Interviewer: The target is a DUF7344 domain-containing protein from Haloarcula.

Target sequence: MTDTTPTQEAIYGFEIFRHETRIRIVEELSSDDVPVDCATLADELPEEPSISTQSASSQEQALHHLHLPVLDKTDVITYDADALQITMFDPDRLATLIEVTQNLLQSLETGSRSDSPHNSR

Starting antibody Fv, numbered sequentially along each chain: VH: EVQLVQSGAEVKKPGASVKVSCKASGYNFQLYNIHWVRQAPGQGLEWIGYIVTHNGATTYRRKFQGRVTMTADTSTSTVYMELSSLRSEDTAVYYCARPLTLVSLGQFAYWGQGTLVTVSS VL: DVQVTQSPSSLSASVGDRVTITCRSSQSLLNVLGINALSWYLHKPGKAPQLLIYEASKRLSGVPDRFSGSGSGTDFTLTISSLQPEDFATYYCQQSLGQHSTFGQGTKVEIK

Structure prediction before any mutation:
């Protein structure tokens, strides 16, 4: 079961693309050639003065353990965690996720009740 | 570092058109929509519409439909808003604005400095 | 279209006062993700508007913690816990649920 519904896809996009670091990752990958090392990508991030002094090693760990696996699940990138490399970046997939997320956020319908049970609440 | 720089003040006669520019820098222009908001003297903020910079699609508030045209020039990272058939009540400061994240359609975190358009006989 | 209405239209307060501004929406602003599409802005004459609060209660980075937002659905509140001289401004709520966004009419806060 690898396919996601359009609603589930938009939830992925919303959670991913409201995080500043992940936005910076996809902006940087738009100008990089793949493959690119996690360490190289970490050196290209971030510029925010609100963050205290960060080492590239600390940023690399956050990319490896958190941000790149999350982006990998969306198929915007392929991350080889053993090689520590981003091996693919798909700008058309990125554009699709942005569009479906924006369409979901424009929906005036609050979560409709279906015949689904309430038992987990 | 995100900057939106608008064109200078304009004085127009009723029935003319005005075209205001908004040049973006410090981010990936095609990943974010650009909105336009105005404020007439003594009035509140009024949302006009937005353009999807990626593909040029537009959404306008009903009141402006037929009089407003927004365009984007990717090569200069510039958005234009043209308002035609000007009336004295179109006298206002016009702002361009960018959402906080690439999936936000509100939450205008970045604003241009504003462009005063004066419509007088 | 979804409309938002602010209250009061204006108020006068002293430095150090707690200030509360309300925003009421003509329909629920909870989207299908359960997130309120409601933002608060500060606007001073001669300057661009400034985003303070988004998603009803999230403070934008760099905004002082004396600003807070609360509420859900149709009723929302901006609170300034201890008014400072630089907080003299007009405040706007904004709904962004549908394709067409709208701003409230504004609340002018005057400091003595």
């Amino acid at each position: 079961m690898t396919d996601t519904t359009p609603t589930q896809e938009a939830i992925y996009g919303f959670e991913i693309f409201r995080h500043e670091t992940r936005i910076r990752i996809v902006e940087e990958l738009s100008s990089d050639d793949v493959p690119v090392d996690c360490a190289t990508l970490a050196d290209e991030l971030p510029e925010e003065p609100s963050i205290s002094t960060q080492s590239a090693s600390s940023q690399e760990q956050a990319l490896h353990h958190l941000h790149l696996p999350v982006l990998d699940k969306t198929d915007v990138i392929t991350y080889d965690a053993d090689a520590l490399q981003i091996t693919m970046f798909d700008p058309d997939r990125l554009a699709t996720l942005i569009e479906v997320t924006q369409n979901l956020l424009q929906s005036l319908e609050t979560g409709s009740r279906s015949d689904s049970p309430h038992n987990s609440r | 570092e995100v900057q939106l720089v608008q064109s200078g003040a304009e004085v127009k006669k009723p029935g003319a058109s005005v075209k205001v520019s908004c040049k973006a820098s410090g981010y990936n222009f095609q990943l974010y929509n650009i909105h336009w908001v105005r404020q007439a003297p003594g009035q509140g903020l009024e949302w006009i519409g937005y353009i999807v910079t990626h593909n040029g699609a537009t959404t306008y508030r009903r009141k402006f439909q037929g009089r407003v045209t927004m365009t984007a020039d990717t090569s200069t990272s510039t958005v234009y808003m043209e308002l035609s058939s000007l009336r004295s009540e179109d006298t206002a400061v016009y702002y361009c604005a960018r959402p906080l994240t690439l999936v936000s359609l509100g939450q205008f975190a970045y604003w241009g400095q504003g462009t005063l358009v004066t419509v007088s006989s | 279209d979804v409309q938002v209405t602010q209250s009061p239209s204006s108020l006068s307060a002293s430095v150090g006062d707690r200030v509360t501004i309300t925003c009421r929406s003509s329909q629920s602003l909870l989207n299908v993700l359960g997130i309120n599409a409601l933002s608060w802005y500060l606007h001073k004459p001669g300057k661009a508007p400034q985003l303070l609060i988004y998603e009803a209660s999230k403070r934008l980075s760099g905004v002082p913690d004396r600003f807070s937002g609360s509420g859900s659905g149709t009723d929302f509140t901006l609170t300034i816990s201890s008014l400072q001289p630089e907080d003299f401004a007009t405040y706007y709520c904004q709904q962004s649920l549908g394709q067409h966004s709208t701003f409230g009419q504004g609340t002018k806060v005057e400091i003595k």

All structures and binding effects here are computed, not measured.

The first mutant has asparagine in place of heavy-chain H:Leu105 and glutamine in place of light-chain L:Asn31. What happens?

Designer: H:Leu105 rests against Gln102 and Gln106 of the target, whose residues carry no prefix, while L:Asn31 grazes Leu105 and Glu109. Predicted binding is greatly reduced, and no reliable pose emerges. Losing the leucine's packing may be responsible, but the two replacements cannot be separated. Neither is kept.

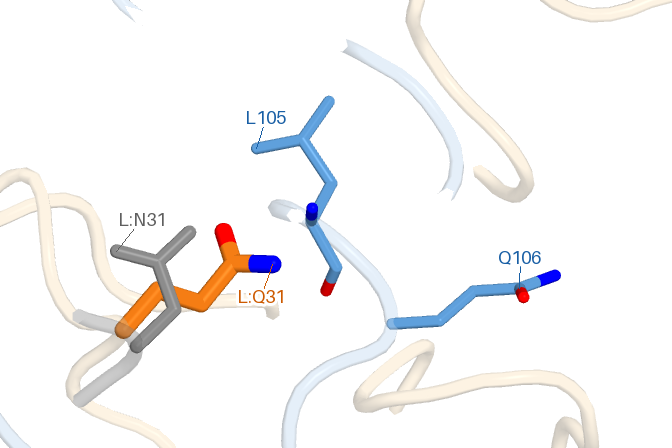
Glutamine in place of L:Asn31, overlaid on the earlier pose near Leu105 and Gln106, with the old side chain gray, the new one orange and target residues blue. Each close-up shows one of several predicted models, with close polar atoms joined by dashes; the text follows the consensus of the predictions, so the two can differ.

Interviewer: What about asparagine in place of H:Thr101 and phenylalanine in place of L:Ser28?

Designer: The threonine touches Ile23, and the serine has no lasting contact. This mutant is a poorer predicted binder and is set aside. Neither new residue engages the target, and the pose shifts: H:Leu31 moves from Glu27 to Leu94 and Ala95, while H:Val103 leaves Ile98 and Thr101. Lost CDR-H3 packing probably outweighs the gains.

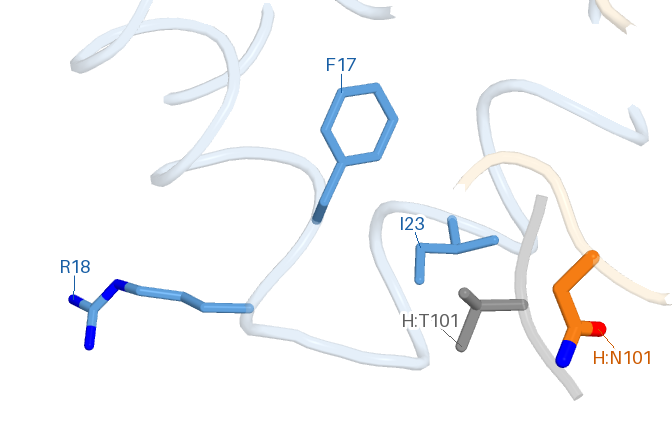
Asparagine in place of H:Thr101, with Phe17, Arg18 and Ile23.

Interviewer: And serine in place of H:Asn55, alone?

Designer: That CDR-H2 asparagine has no steady partner on the target. Predicted binding is improved, making this the best design so far. The serine hydrogen-bonds to Glu99, and in a shifted pose H:Leu31 trades Glu27 for Leu94, Ala95 and Ile98, though CDR-H3 gives up some contacts. The short hydroxyl side chain seems to suit the carboxylate, and the leucine gains more hydrophobic surroundings.

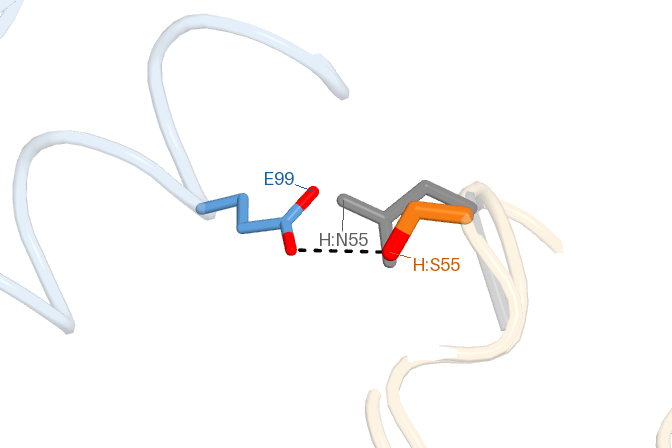
Serine in place of H:Asn55 near Glu99, with the old binder overlaid on the new pose.

Interviewer: From there, what do phenylalanine in place of H:Val103 and histidine in place of L:Asn31 do?

Designer: The valine sits against Phe17, Thr101 and Gln102, and the asparagine brushes Glu109. Predicted binding is essentially unchanged, so neither is adopted. The phenylalanine retains only Phe17, while the histidine meets Leu105 and Glu109, and L:Val32 loses Leu108. Gains and losses may cancel.

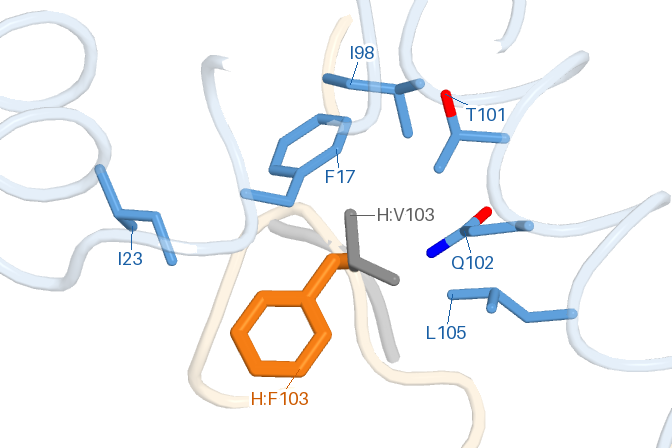
Phenylalanine in place of H:Val103, with Phe17, Ile98, Thr101 and Gln102.

Interviewer: How about arginine in place of H:Ser55 with lysine in place of H:Val103?

Designer: The serine bonds to Glu99, and the valine contacts Phe17, Thr101 and Gln102. The predicted effect is strongly negative, leaving the pose uncertain, and both are dropped. Burying a charge beside Phe17 is plausibly costly, and arginine may be too long for the serine's site.

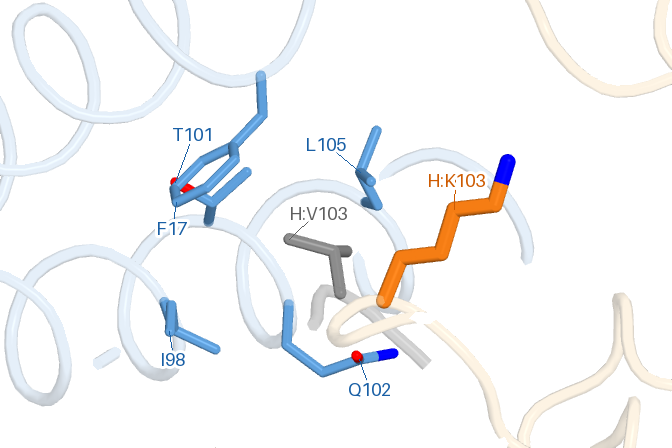
Lysine in place of H:Val103, overlaid on the earlier pose near Phe17, Ile98 and Thr101.

Interviewer: What follows from arginine in place of H:Gln30 and isoleucine in place of H:Val52?

Designer: The glutamine hydrogen-bonds to Asp92, and the valine lies against Glu99. Predicted affinity is lower, so both original residues stay. Arginine forms a salt bridge with Asp92 and isoleucine still touches Glu99, but CDR-H3 contacts rearrange: H:Val103 loses Thr101, and the backbone bond to Gln102 passes from H:Ser104 to H:Leu102. These contacts do not clearly explain the decline.

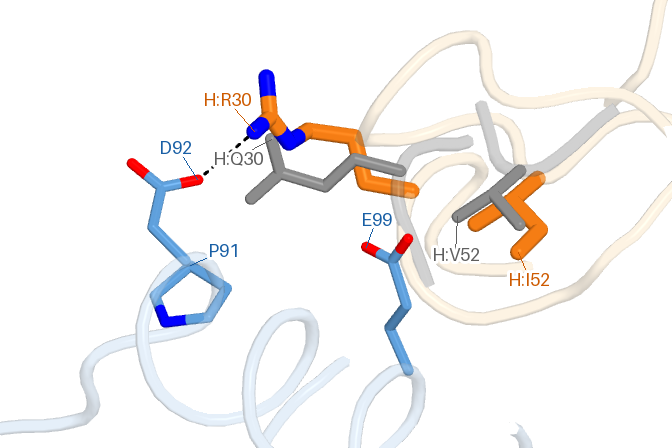
Arginine in place of H:Gln30 and isoleucine in place of H:Val52, with Pro91, Asp92 and Glu99.

Interviewer: And glutamate in place of H:Leu102, with glutamine in place of L:Asn31?

Designer: The leucine nestles among Phe17, Glu27 and Ile98, while the asparagine just reaches Glu109. The pair is computed to be highly unfavorable and is discarded. There is no dependable pose, but glutamate would presumably face both hydrophobic neighbors and the like charge of Glu27.

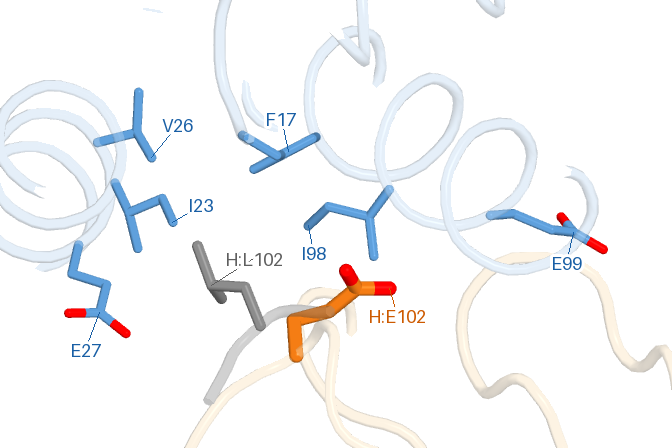
Glutamate in place of H:Leu102, overlaid on the earlier pose near Phe17, Glu27 and Ile98.

Interviewer: What about isoleucine in place of H:Leu31 and tyrosine in place of L:Gly98?

Designer: The leucine covers Leu94, Ala95 and Ile98, and the glycine skims Gln106 and Glu109. This is a much poorer predicted binder, which cannot be placed with confidence and is not kept. Isoleucine's branch near the backbone may fit badly, or tyrosine may crowd the light-chain side.

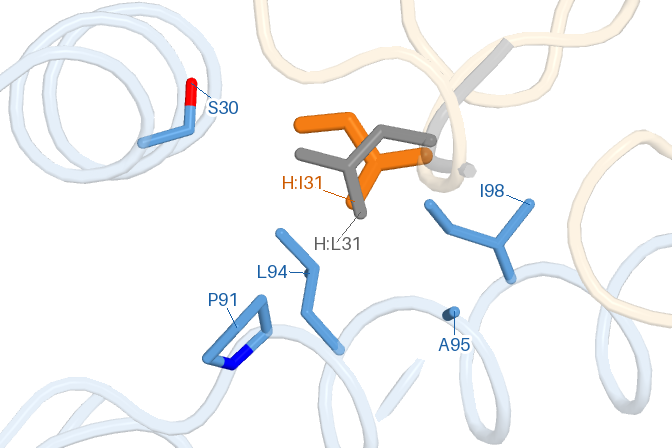
Isoleucine in place of H:Leu31, with Leu94, Ala95 and Ile98.

Interviewer: What does glutamate in place of H:Leu102 do by itself?

Designer: It again removes the leucine from Phe17, Glu27 and Ile98. Predicted binding is sharply reduced, with no trustworthy pose, so leucine stays. This replacement does the damage without any light-chain change, supporting the idea that a largely nonpolar site bordered by an acid rejects negative charge.

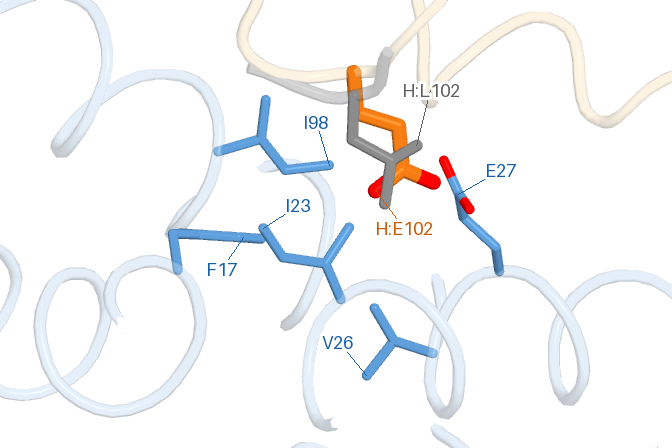
Glutamate alone in place of H:Leu102, overlaid on the earlier pose near Phe17, Ile23, Glu27 and Ile98.

Interviewer: How do lysine in place of H:Gln30 and phenylalanine in place of H:His54 fare?

Designer: The glutamine bonds to Asp92, and the histidine touches Ala95. The predicted effect is positive, and both join the best design so far. Lysine makes a salt bridge with Asp92, while phenylalanine spreads across Asp92, Ala95 and Thr96. Charge pairing and broader packing could each help, though the mutant with H:Arg30 shows that this salt bridge guarantees no overall gain.

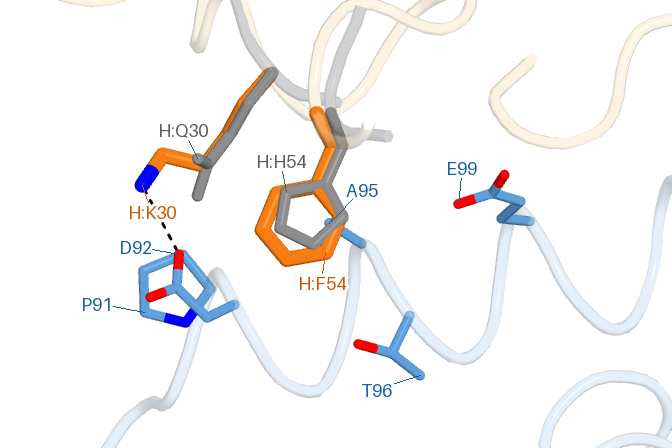
Phenylalanine in place of H:His54 and lysine in place of H:Gln30, with Asp92, Ala95 and Thr96.

Interviewer: And serine in place of H:Tyr32?

Designer: The tyrosine hydrogen-bonds to Glu27. Predicted affinity is lower, so it is retained. Serine, probably too short to reach, makes no stable contact. H:Leu102 also loses Phe17, and H:Val103 loses Thr101 and Gln102, suggesting that the tyrosine helps position CDR-H3.

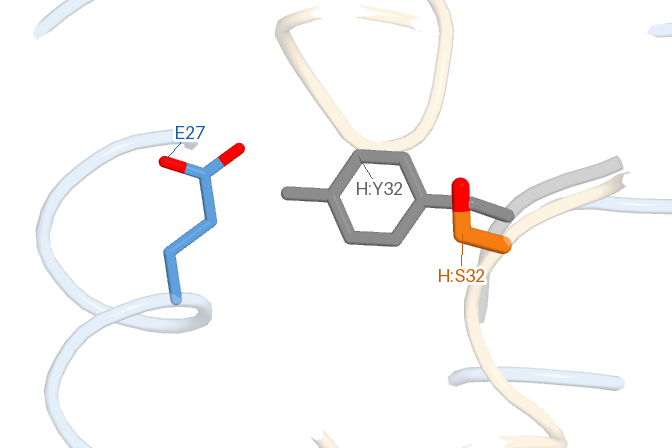
Serine in place of H:Tyr32, with Glu27.

Interviewer: What happens with isoleucine in place of both H:Leu31 and H:Phe54?

Designer: They cover adjoining patches, the leucine on Leu94, Ala95 and Ile98 and the phenylalanine on Asp92, Ala95 and Thr96. The combination is computed to be very unfavorable, yields no convincing pose and is dropped. Both mutants containing H:Ile31 fare badly, hinting that shape matters as well as hydrophobicity, although that replacement never appears alone.

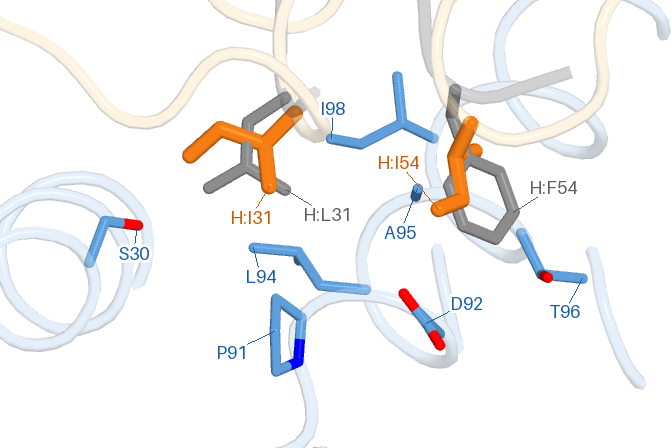
Isoleucine in place of H:Leu31 and H:Phe54, with Asp92, Leu94, Ala95 and Ile98.

Interviewer: What about glutamine in place of L:Leu33 and glutamate in place of L:Gln99?

Designer: The leucine contacts Leu105, and the glutamine contacts Gln106. Predicted affinity is higher, and this becomes the best design so far. Each new residue keeps the same partner, so the contacts do not explain the gain, and neither replacement can be credited alone.

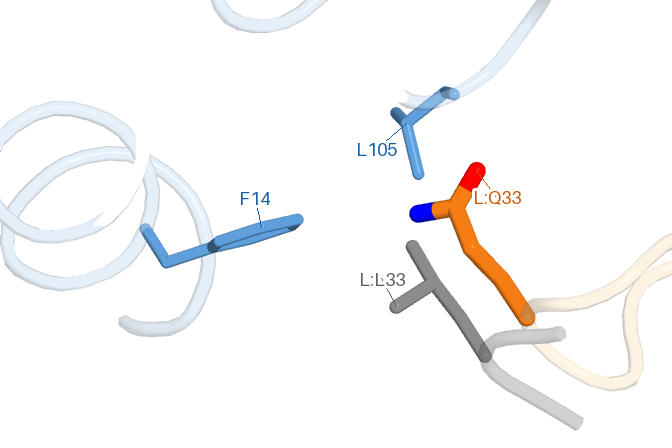
Glutamine in place of L:Leu33, with Phe14 and Leu105.

Interviewer: And tyrosine in place of L:Val32?

Designer: This CDR-L1 valine fits against Leu108 and Glu109, and its backbone bonds to Glu109. Predicted binding is reduced, so valine remains. Tyrosine preserves the backbone bond but lies on Leu105 instead, which L:Gln33 no longer touches. The ring may be too large for the valine's niche.

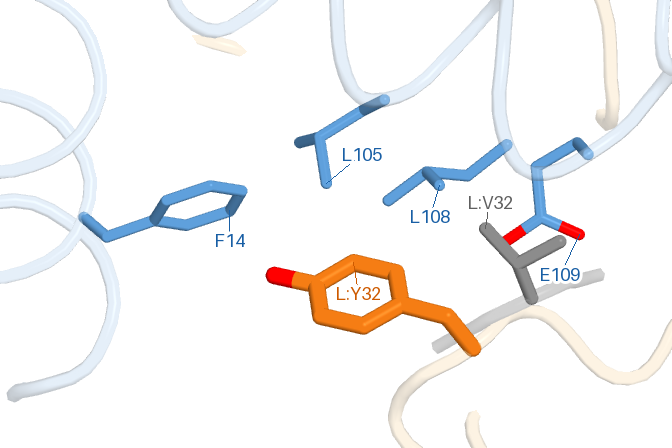
Tyrosine in place of L:Val32, with Leu105, Leu108 and Glu109.

Interviewer: How does tyrosine do in place of H:Ser55?

Designer: The serine supplies a hydrogen bond to Glu99. The mutant is a far poorer predicted binder and is rejected. Tyrosine bonds to both Thr96 and Glu99, yet H:Leu31 loses Ile98, H:Val52 loses Glu99, and H:Tyr50 loses its bond to Gln106. Its bulk probably disturbs the surrounding fit more than its own contacts repay.

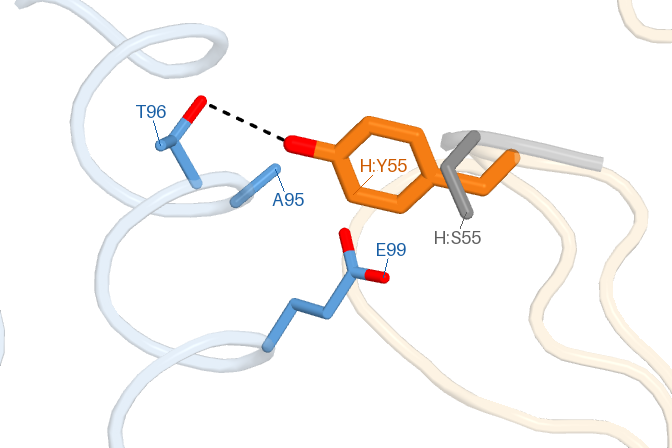
Tyrosine in place of H:Ser55, with Ala95, Thr96 and Glu99.

Interviewer: What about threonine in place of H:Phe54 and lysine in place of L:Gly98?

Designer: The phenylalanine spans Asp92, Ala95 and Thr96, while the glycine lightly touches Gln106 and Glu109. Predicted affinity is much lower, and neither is kept. Threonine reaches only Ala95, lysine lands against the positively charged Arg113, and H:Tyr50 and H:Ser104 lose their hydrogen bonds. Reduced packing and charge repulsion may both contribute.

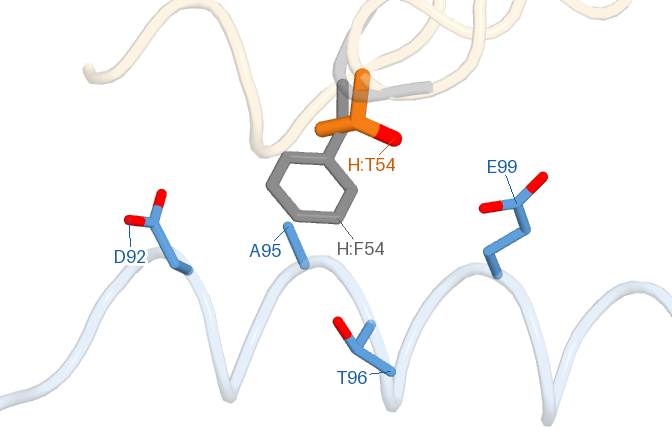
Threonine in place of H:Phe54, with Asp92, Ala95 and Thr96.

Interviewer: Which design is best overall?

Designer: The one combining H:Lys30, H:Phe54, H:Ser55, L:Gln33 and L:Glu99. It is a far better predicted binder than the start, with a confidently modelled interface.

Its sequence: VH: EVQLVQSGAEVKKPGASVKVSCKASGYNFKLYNIHWVRQAPGQGLEWIGYIVTFSGATTYRRKFQGRVTMTADTSTSTVYMELSSLRSEDTAVYYCARPLTLVSLGQFAYWGQGTLVTVSS VL: DVQVTQSPSSLSASVGDRVTITCRSSQSLLNVQGINALSWYLHKPGKAPQLLIYEASKRLSGVPDRFSGSGSGTDFTLTISSLQPEDFATYYCQQSLGEHSTFGQGTKVEIK

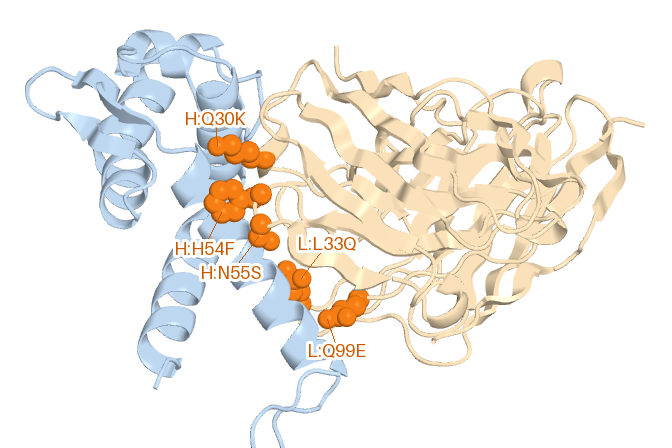
The whole final complex, with the target pale blue, the binder pale orange and side chains that differ from the start as orange spheres.

Interviewer: What does this target want from a binder?

Designer: The predictions favor a hydrophobic center, with H:Leu102 and H:Val103 against Phe17 and Ile98, and H:Leu31 on Leu94, Ala95 and Ile98. Around it they favor a small hydrogen-bond donor at H:55 for Glu99, tyrosine at H:32 for Glu27, and compact valine at L:32 beside Leu108 and Glu109. Lysine at H:30 and phenylalanine at H:54 are favored as a pair near Asp92, as are L:Gln33 and L:Glu99 at Leu105 and Gln106. Hydrogen bonds from H:Tyr50 to Gln106 and from the H:Ser104 backbone to Gln102 also support the modelled interface.

The clearest things to avoid are negative charge at H:102, a bulky ring at H:55 or L:32, and a short side chain at H:32. With less certainty, because they appear only alongside other replacements, the predictions also disfavor isoleucine at H:31, lysine at H:103, asparagine at H:105, smaller branched residues at H:54 and large side chains at L:98.